Interviewer: The target is the mRNA interferase MazF from Pseudomonadaceae.

Target sequence: MMRITEAVRKQLKPGDLIRIALDPTVGSETQKTRPCIVLTEQALNAVSRTIIVVPLSTGSGPIMRLFPVLDPTQNDCGMHGSAVVTQMRALDPVARQGQWLGRVTDPAFLDAVRLNLAATLGITLDLLDPR

Starting minibinder sequence: SEKEAEEKLMENYLKFYAEAISSARKRGDERAARSGEKQFRRLAKYAPGNPIVKKLTKKVFGQ

This is the structural model for those sequences.
């Protein structure tokens, strides 16, 4: 595991797995220190102090069924859990003393997270598909 | 009811995935199509017997 310094943050890219404290939080927001998937592109992470991440959770319940599940075989650091896109966060990984864990190695999983986020946000395919 | 709301939510996600699979197939993006198909199958299992889900499944997989 590697501490996320400014230099490391600038190299973060979609599919990187980090461990980062999510607190302080309130209410039903996902809490504690958790593995998270980086979603923001490297070029943006290089110039922005904050990144956008989605936490992994092993929680249960009807809403959790909506989210893609990361299998330990789909990454190089043995992480597992549901990618809870509704708990997406913009966080400063240097200030929060985050740790780089590894990467999602199966690109189909990252595709699934992006598609799930698009469905969650109501992003229509018409915006991406010329007539 | 809560169960009805959950099924409606599943219907909406599965409709979106069906459209995404169709779009990926039209542009020849096999990886995107297979990823969408996997997620469609995973979600459809939680709404067995739903007539809209059955119709969408037939549309996507030809059954």
């Amino acid at each position: 595991m590697m501490r996320i310094t400014e230099a490391v943050r600038k190299q973060l890219k979609p599919g990187d797995l980090i461990r980062i404290a999510l607190d302080p939080t309130v209410g039903s927001e996902t809490q504690k220190t958790r593995p998270c998937i980086v979603l923001t592109e490297q070029a943006l992470n290089a110039v922005s102090r904050t990144i956008i991440v989605v936490p992994l959770s092993t929680g249960s319940g009807p809403i959790m069924r909506l989210f893609p599940v990361l299998d330990p075989t789909q990454n190089d650091c043995g992480m597992h859990g549901s990618a809870v896109v509704t708990q997406m966060r913009a966080l400063d990984p240097v200030a929060r003393q985050g740790q780089w864990l590894g990467r999602v190695t199966d690109p189909a999983f990252l595709d699934a997270v992006r598609l799930n986020l698009a469905a969650t946000l109501g992003i229509t395919l018409d915006l991406l598909d010329p007539r | 009811s809560e169960k009805e709301a959950e099924e409606k939510l599943m219907e909406n996600y599965l409709k979106f995935y069906a459209e995404a699979i169709s779009s990926a197939r039209k542009r020849g993006d096999e990886r995107a199509a297979r990823s969408g198909e996997k997620q469609f199958r995973r979600l459809a299992k939680y709404a067995p017997g739903n007539p809209i889900v059955k119709k969408l499944t037939k549309k996507v997989f030809g059954q």

Designer: Every structure and binding change here is a computational prediction, not an observation.

Interviewer: How does the binder substitution E6->F affect affinity?

Designer: Predicted affinity decreases. On the binder's first helix, E6 rests against target P62, and the ring adds target L66. However, binder A20 loses target L115, which may outweigh that gain. The starting sequence remains the working design.

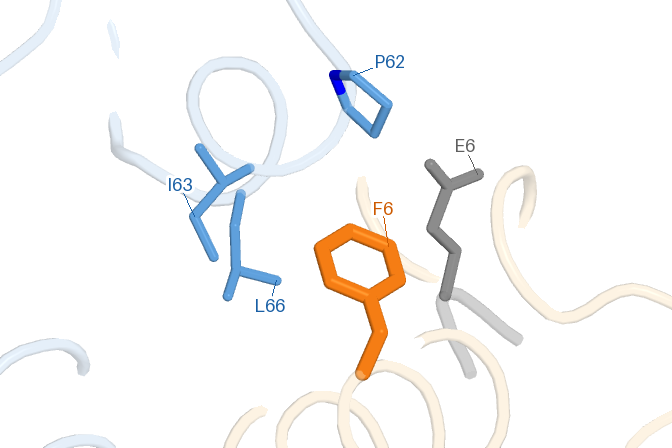
E6->F near target P62, I63 and L66, with the old side chain gray, the new one orange and target residues blue. These views use one predicted model apiece and draw its polar contacts as dashes; the discussion ignores those that don't recur across predictions.

Interviewer: True or false: the variant with Y17->F, S35->D and L43->I binds less tightly than the working design.

Designer: True, far less tightly by prediction, with no reliable bound structure. Originally, binder Y17 hydrogen-bonds to target N116, S35 to the backbone of target A108, and L43 meets target L66. Phenylalanine lacks the hydroxyl, and aspartate brings negative charge near target D111. Either could hurt.

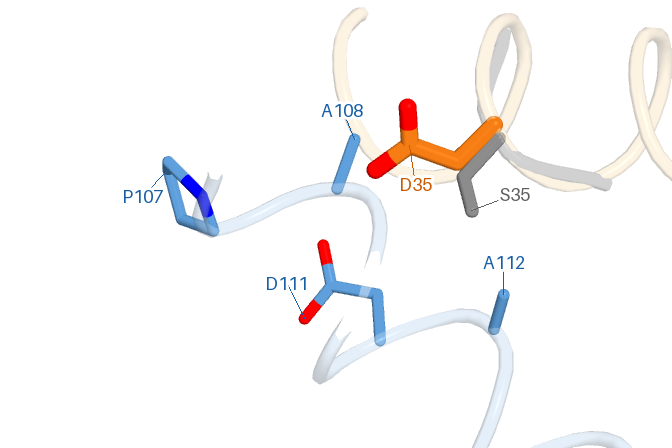
S35->D, laid onto the earlier design's pose, near target A108, D111 and A112.

Interviewer: Sort E6->L with Y17->H: stronger binder, weaker binder or no change?

Designer: A much weaker predicted binder, whose placement is uncertain. The shorter histidine may not reach target L115 and N116 as tyrosine does, but I can't separate that from leucine replacing the glutamate beside target P62.

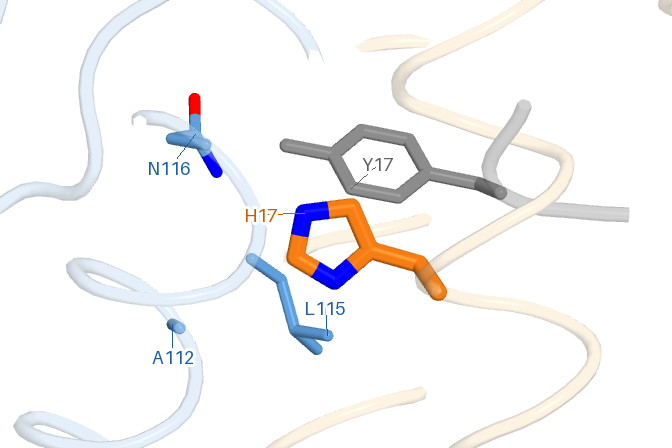
Y17->H near target A112, L115 and N116.

Interviewer: Evaluate E6->V, F16->Y and Y17->M together.

Designer: Computed affinity falls sharply, and no convincing complex emerges. Binder F16 lies against target L115, A118 and A119, a nonpolar patch that may resent a hydroxyl. Methionine also can't reproduce tyrosine's hydrogen bond to target N116. Valine's part is unknown.

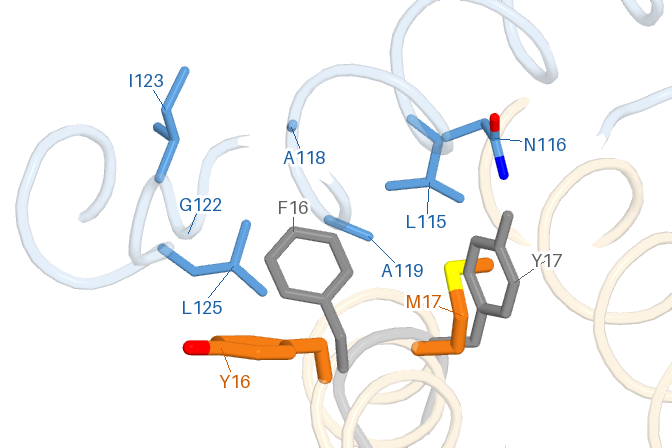
F16->Y and Y17->M, laid onto the earlier design's pose, near target L115, N116, A118 and A119.

Interviewer: True or false: L9->A loosens binding.

Designer: False; predicted binding is roughly equal. Leucine leans on target L66, whereas alanine only grazes it, and binder R42 loses its hydrogen bond to that residue's backbone. The leucine seems dispensable, perhaps because other side chains cover the same spot. The working design is unchanged.

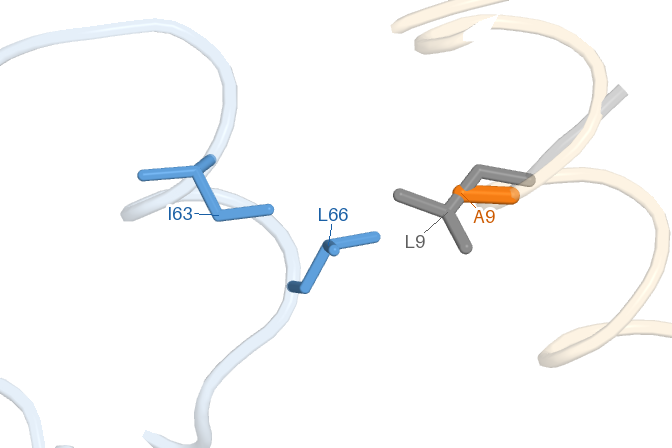
L9->A near target I63 and L66.

Interviewer: Which bin does E6->R fall into?

Designer: Weaker binder, in the model. Arginine keeps glutamate's contact with target P62 and finds no new partner. Meanwhile binder L9 loses target L66 and binder A20 loses target L115, suggesting that the first helix sits less snugly.

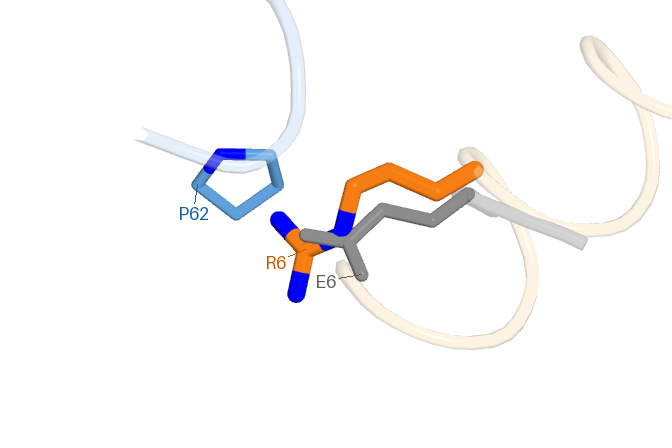
E6->R beside target P62.

Interviewer: What is the effect of L9->A with Q39->E?

Designer: Predicted affinity increases, and both substitutions enter the working design. A9 drifts clear of the target. On the second helix, E39 keeps glutamine's contact with target A112 and adds P68. Binder F16 gains target I123, S35 switches its hydrogen bond from target A108 to D111, and A20 loses target L115. Since L9->A alone is neutral, Q39->E probably drives the gain, though no salt bridge appears to explain why its charge should help.

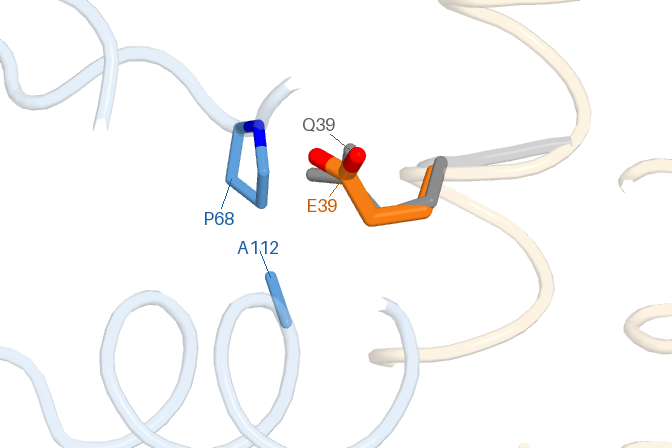
Q39->E near target P68 and A112.

Interviewer: True or false: combining Y13->L, S23->F and S35->H weakens binding.

Designer: True, and the predicted loss is large, leaving no trustworthy binding mode. Binder Y13 spans target L66, A119 and T120 and hydrogen-bonds to T120, a bond leucine can't make. The other substitutions put rings where small serines sit, near target L125 and D111, so the blame can't be assigned.

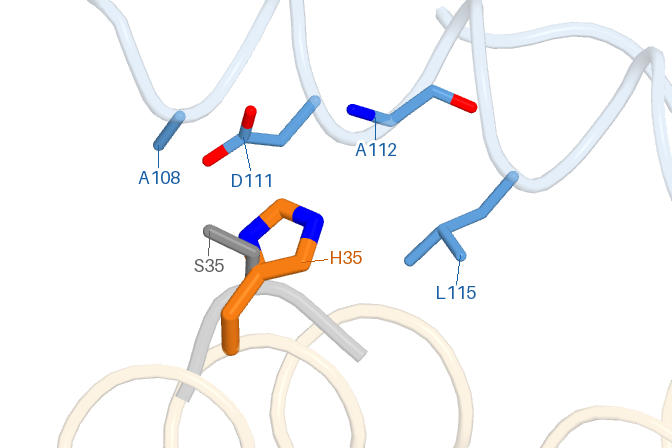
S35->H near target A108, D111, A112 and L115.

Interviewer: Stronger, weaker or no change for S35->I?

Designer: Stronger, by prediction, and it joins the working design. Serine's hydrogen bond to target D111 goes, but isoleucine nestles against target A108, D111 and A112. Covering those small alanines with a branched hydrophobic group seems worth more than that bond, even though binder R42 also loses a hydrogen bond to target L66.

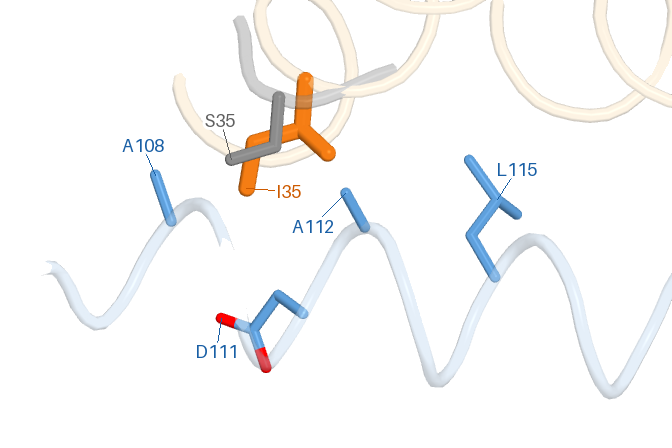
S35->I near target A108, D111, A112 and L115.

Interviewer: Evaluate E19->F with K38->L.

Designer: Modelled affinity decreases. Binder E19 only skims target L125, and phenylalanine does little more, brushing L125 and D126. Leucine loses lysine's faint contact with target Q74. These marginal changes don't explain much, though exchanging charged residues for greasy ones without burying them may be costly.

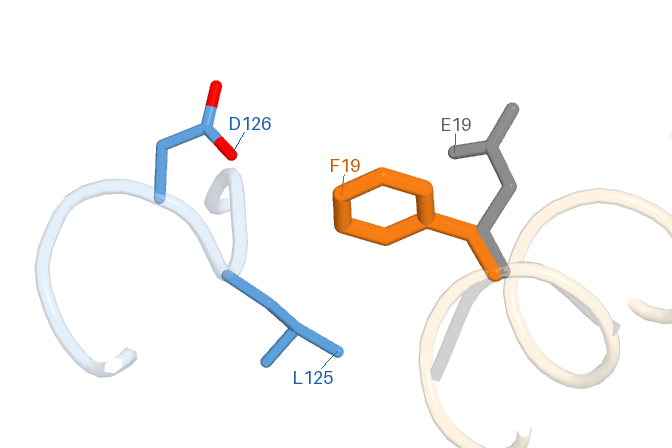
E19->F near target L125 and D126.

Interviewer: True or false: E6->F with L43->I binds less tightly.

Designer: False; computed binding is about the same, so neither is kept. F6 extends from target P62 to I63, R65 and L66, and I43 meets target L66 more firmly than leucine does. Binder E39 gains contact with target P68, but F16 loses target I123. The changes may simply cancel.

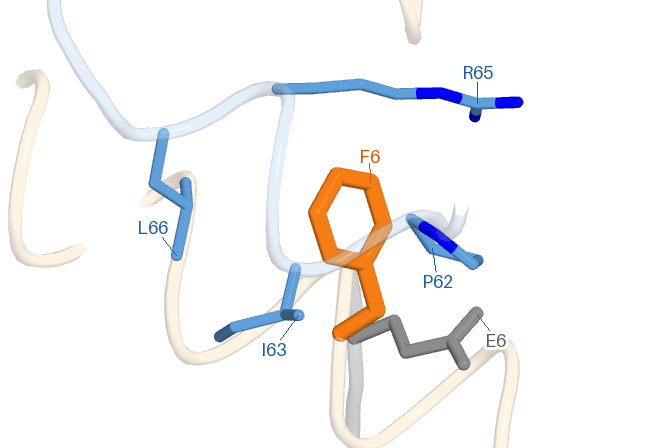
E6->F near target P62, I63, R65 and L66.

Interviewer: Where would you sort E6->F alone on this working design?

Designer: Among the weaker predicted binders. The ring adds target R65 and L66 to P62, yet binder F16 again loses target I123. A broader contact at one position doesn't guarantee a better interface. The comparison also suggests that L43->I offsets the penalty in the previous variant.

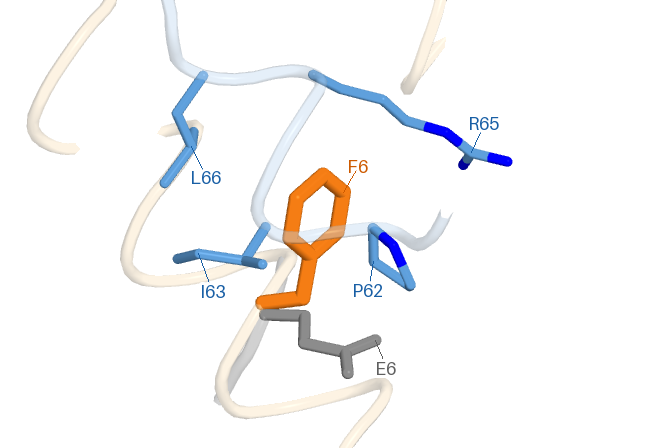
E6->F alongside target P62, I63, R65 and L66.

Interviewer: What do E6->F, A20->V and G49->K do to affinity?

Designer: They have no discernible predicted effect and aren't retained. F6 again covers target P62, R65 and L66, and valine turns alanine's glancing contact with target L115 into a solid one. Loop position 49 stays off the interface. Binder Y13 gains target N116, while F16 loses target I123 and Y17 loses target L115. Valine may be compensating for F6, but it isn't isolated.

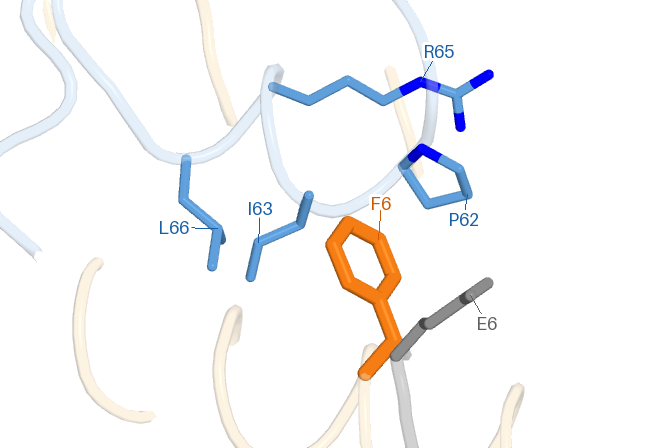
E6->F with target P62, I63, R65 and L66.

Interviewer: True or false: E19->G with A32->I reduces affinity.

Designer: False; the prediction is roughly level, and the working design stands. Glycine gives up a faint contact with target L125, isoleucine just reaches target D111 where alanine doesn't, and binder F16 loses target I123. Both positions look peripheral.

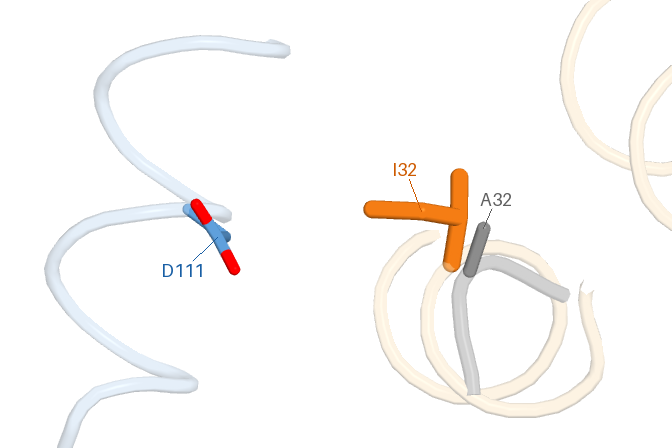
A32->I beside target D111.

Interviewer: Which bin for E6->F, N12->M and A20->V?

Designer: Stronger binder, as modelled, and all three enter the working design. F6 covers target P62, R65 and L66. V20 engages both target L115 and L125, which alanine only grazes, and M12 lightly reaches target A119, which asparagine doesn't. Binder Y13 gains target N116, although M10, F16 and Y17 lose target L66, I123 and L115, respectively. The similar variant with G49->K instead of N12->M is neutral, so methionine may help, but its slight contact hardly explains the difference.

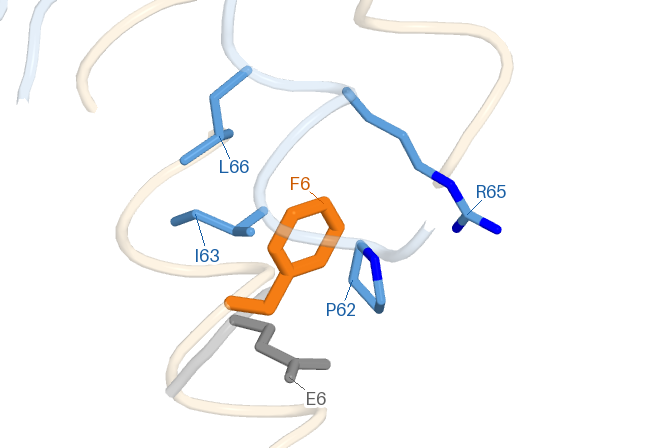
E6->F close to target P62, I63, R65 and L66.

Interviewer: Evaluate Y17->L, L43->Q and Y46->Q.

Designer: Expected affinity drops steeply, and the binder can't be placed with confidence. Leucine can't hydrogen-bond to target N116. The glutamines replace a leucine against target L66 and a ring against target R65. Disturbing both helices at once may remove too much support.

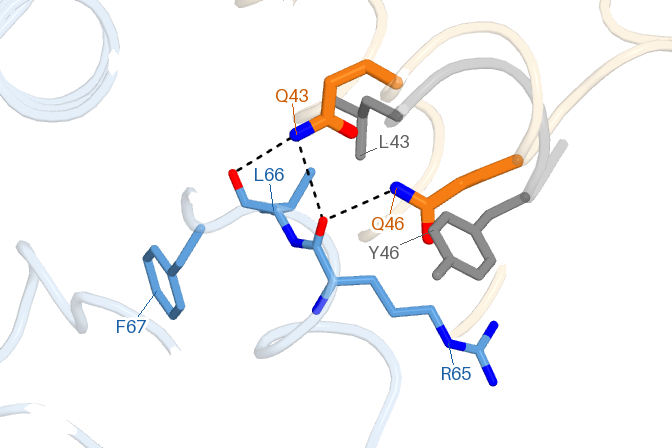
L43->Q and Y46->Q near target R65, L66 and F67.

Interviewer: True or false: Y17->D binds less tightly than the working design.

Designer: True, according to the prediction. Tyrosine hydrogen-bonds to target N116, whereas aspartate makes no lasting contact with the target. It can accept hydrogen bonds but is probably too short to reach. This lone substitution supports the suspicion that losing Y17 contributes to the earlier, larger declines.

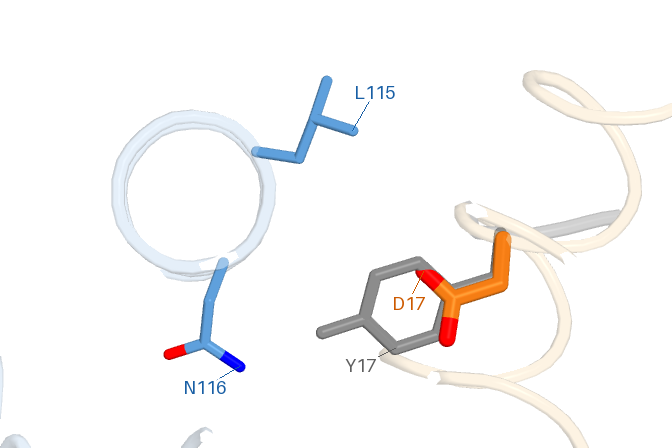
Y17->D near target L115 and N116.

Interviewer: Which design is best overall?

Designer: The one carrying E6->F, L9->A, N12->M, A20->V, S35->I and Q39->E. It is predicted to bind far better than the start, and its modelled interface is confident.

Final sequence: SEKEAFEKAMEMYLKFYAEVISSARKRGDERAARIGEKEFRRLAKYAPGNPIVKKLTKKVFGQ

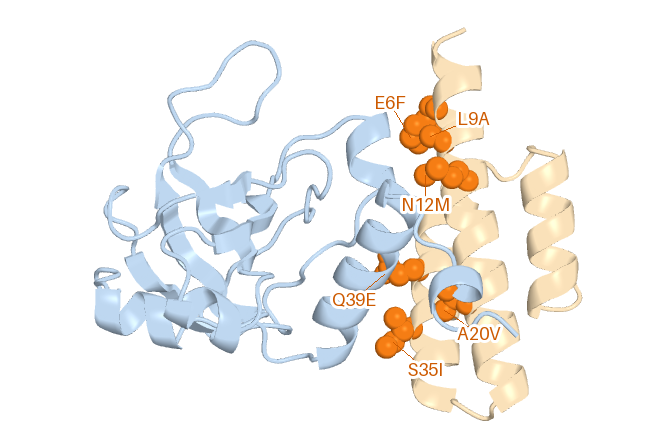
The final complex, with the target pale blue, the binder pale orange and side chains that differ from the start as orange spheres.

Interviewer: What does this target want from a binder?

Designer: The predictions favor hydrophobic coverage supported by well-placed polar groups. On the binder's first helix, that means tyrosine at 17 to reach target N116, and tyrosine at 13 to span target L66 and A119 while hydrogen-bonding to T120. Binder F16 covers target L115 and A119, and a compact valine at 20 meets target L115 and L125. The evidence is firmest for Y17, since the others change only in combinations.

On the second helix, they favor isoleucine at 35 over target A108 and A112, and glutamate at 39 beside target P68. Binder R31 forms a salt bridge with target D111, and R42 hydrogen-bonds to the backbone of target R65 and F67, though neither is varied. A branched hydrophobic residue at 43 suits target L66, and binder Y46 lies along target R65.

The predictions discourage replacing Y17 and, more tentatively, putting polar groups at 43 or greasy ones at the rim where they stay exposed. They also caution against judging a substitution by its own contacts: phenylalanine at 6 covers more of the target, yet alone it lowers predicted affinity, and it is favored only in combination.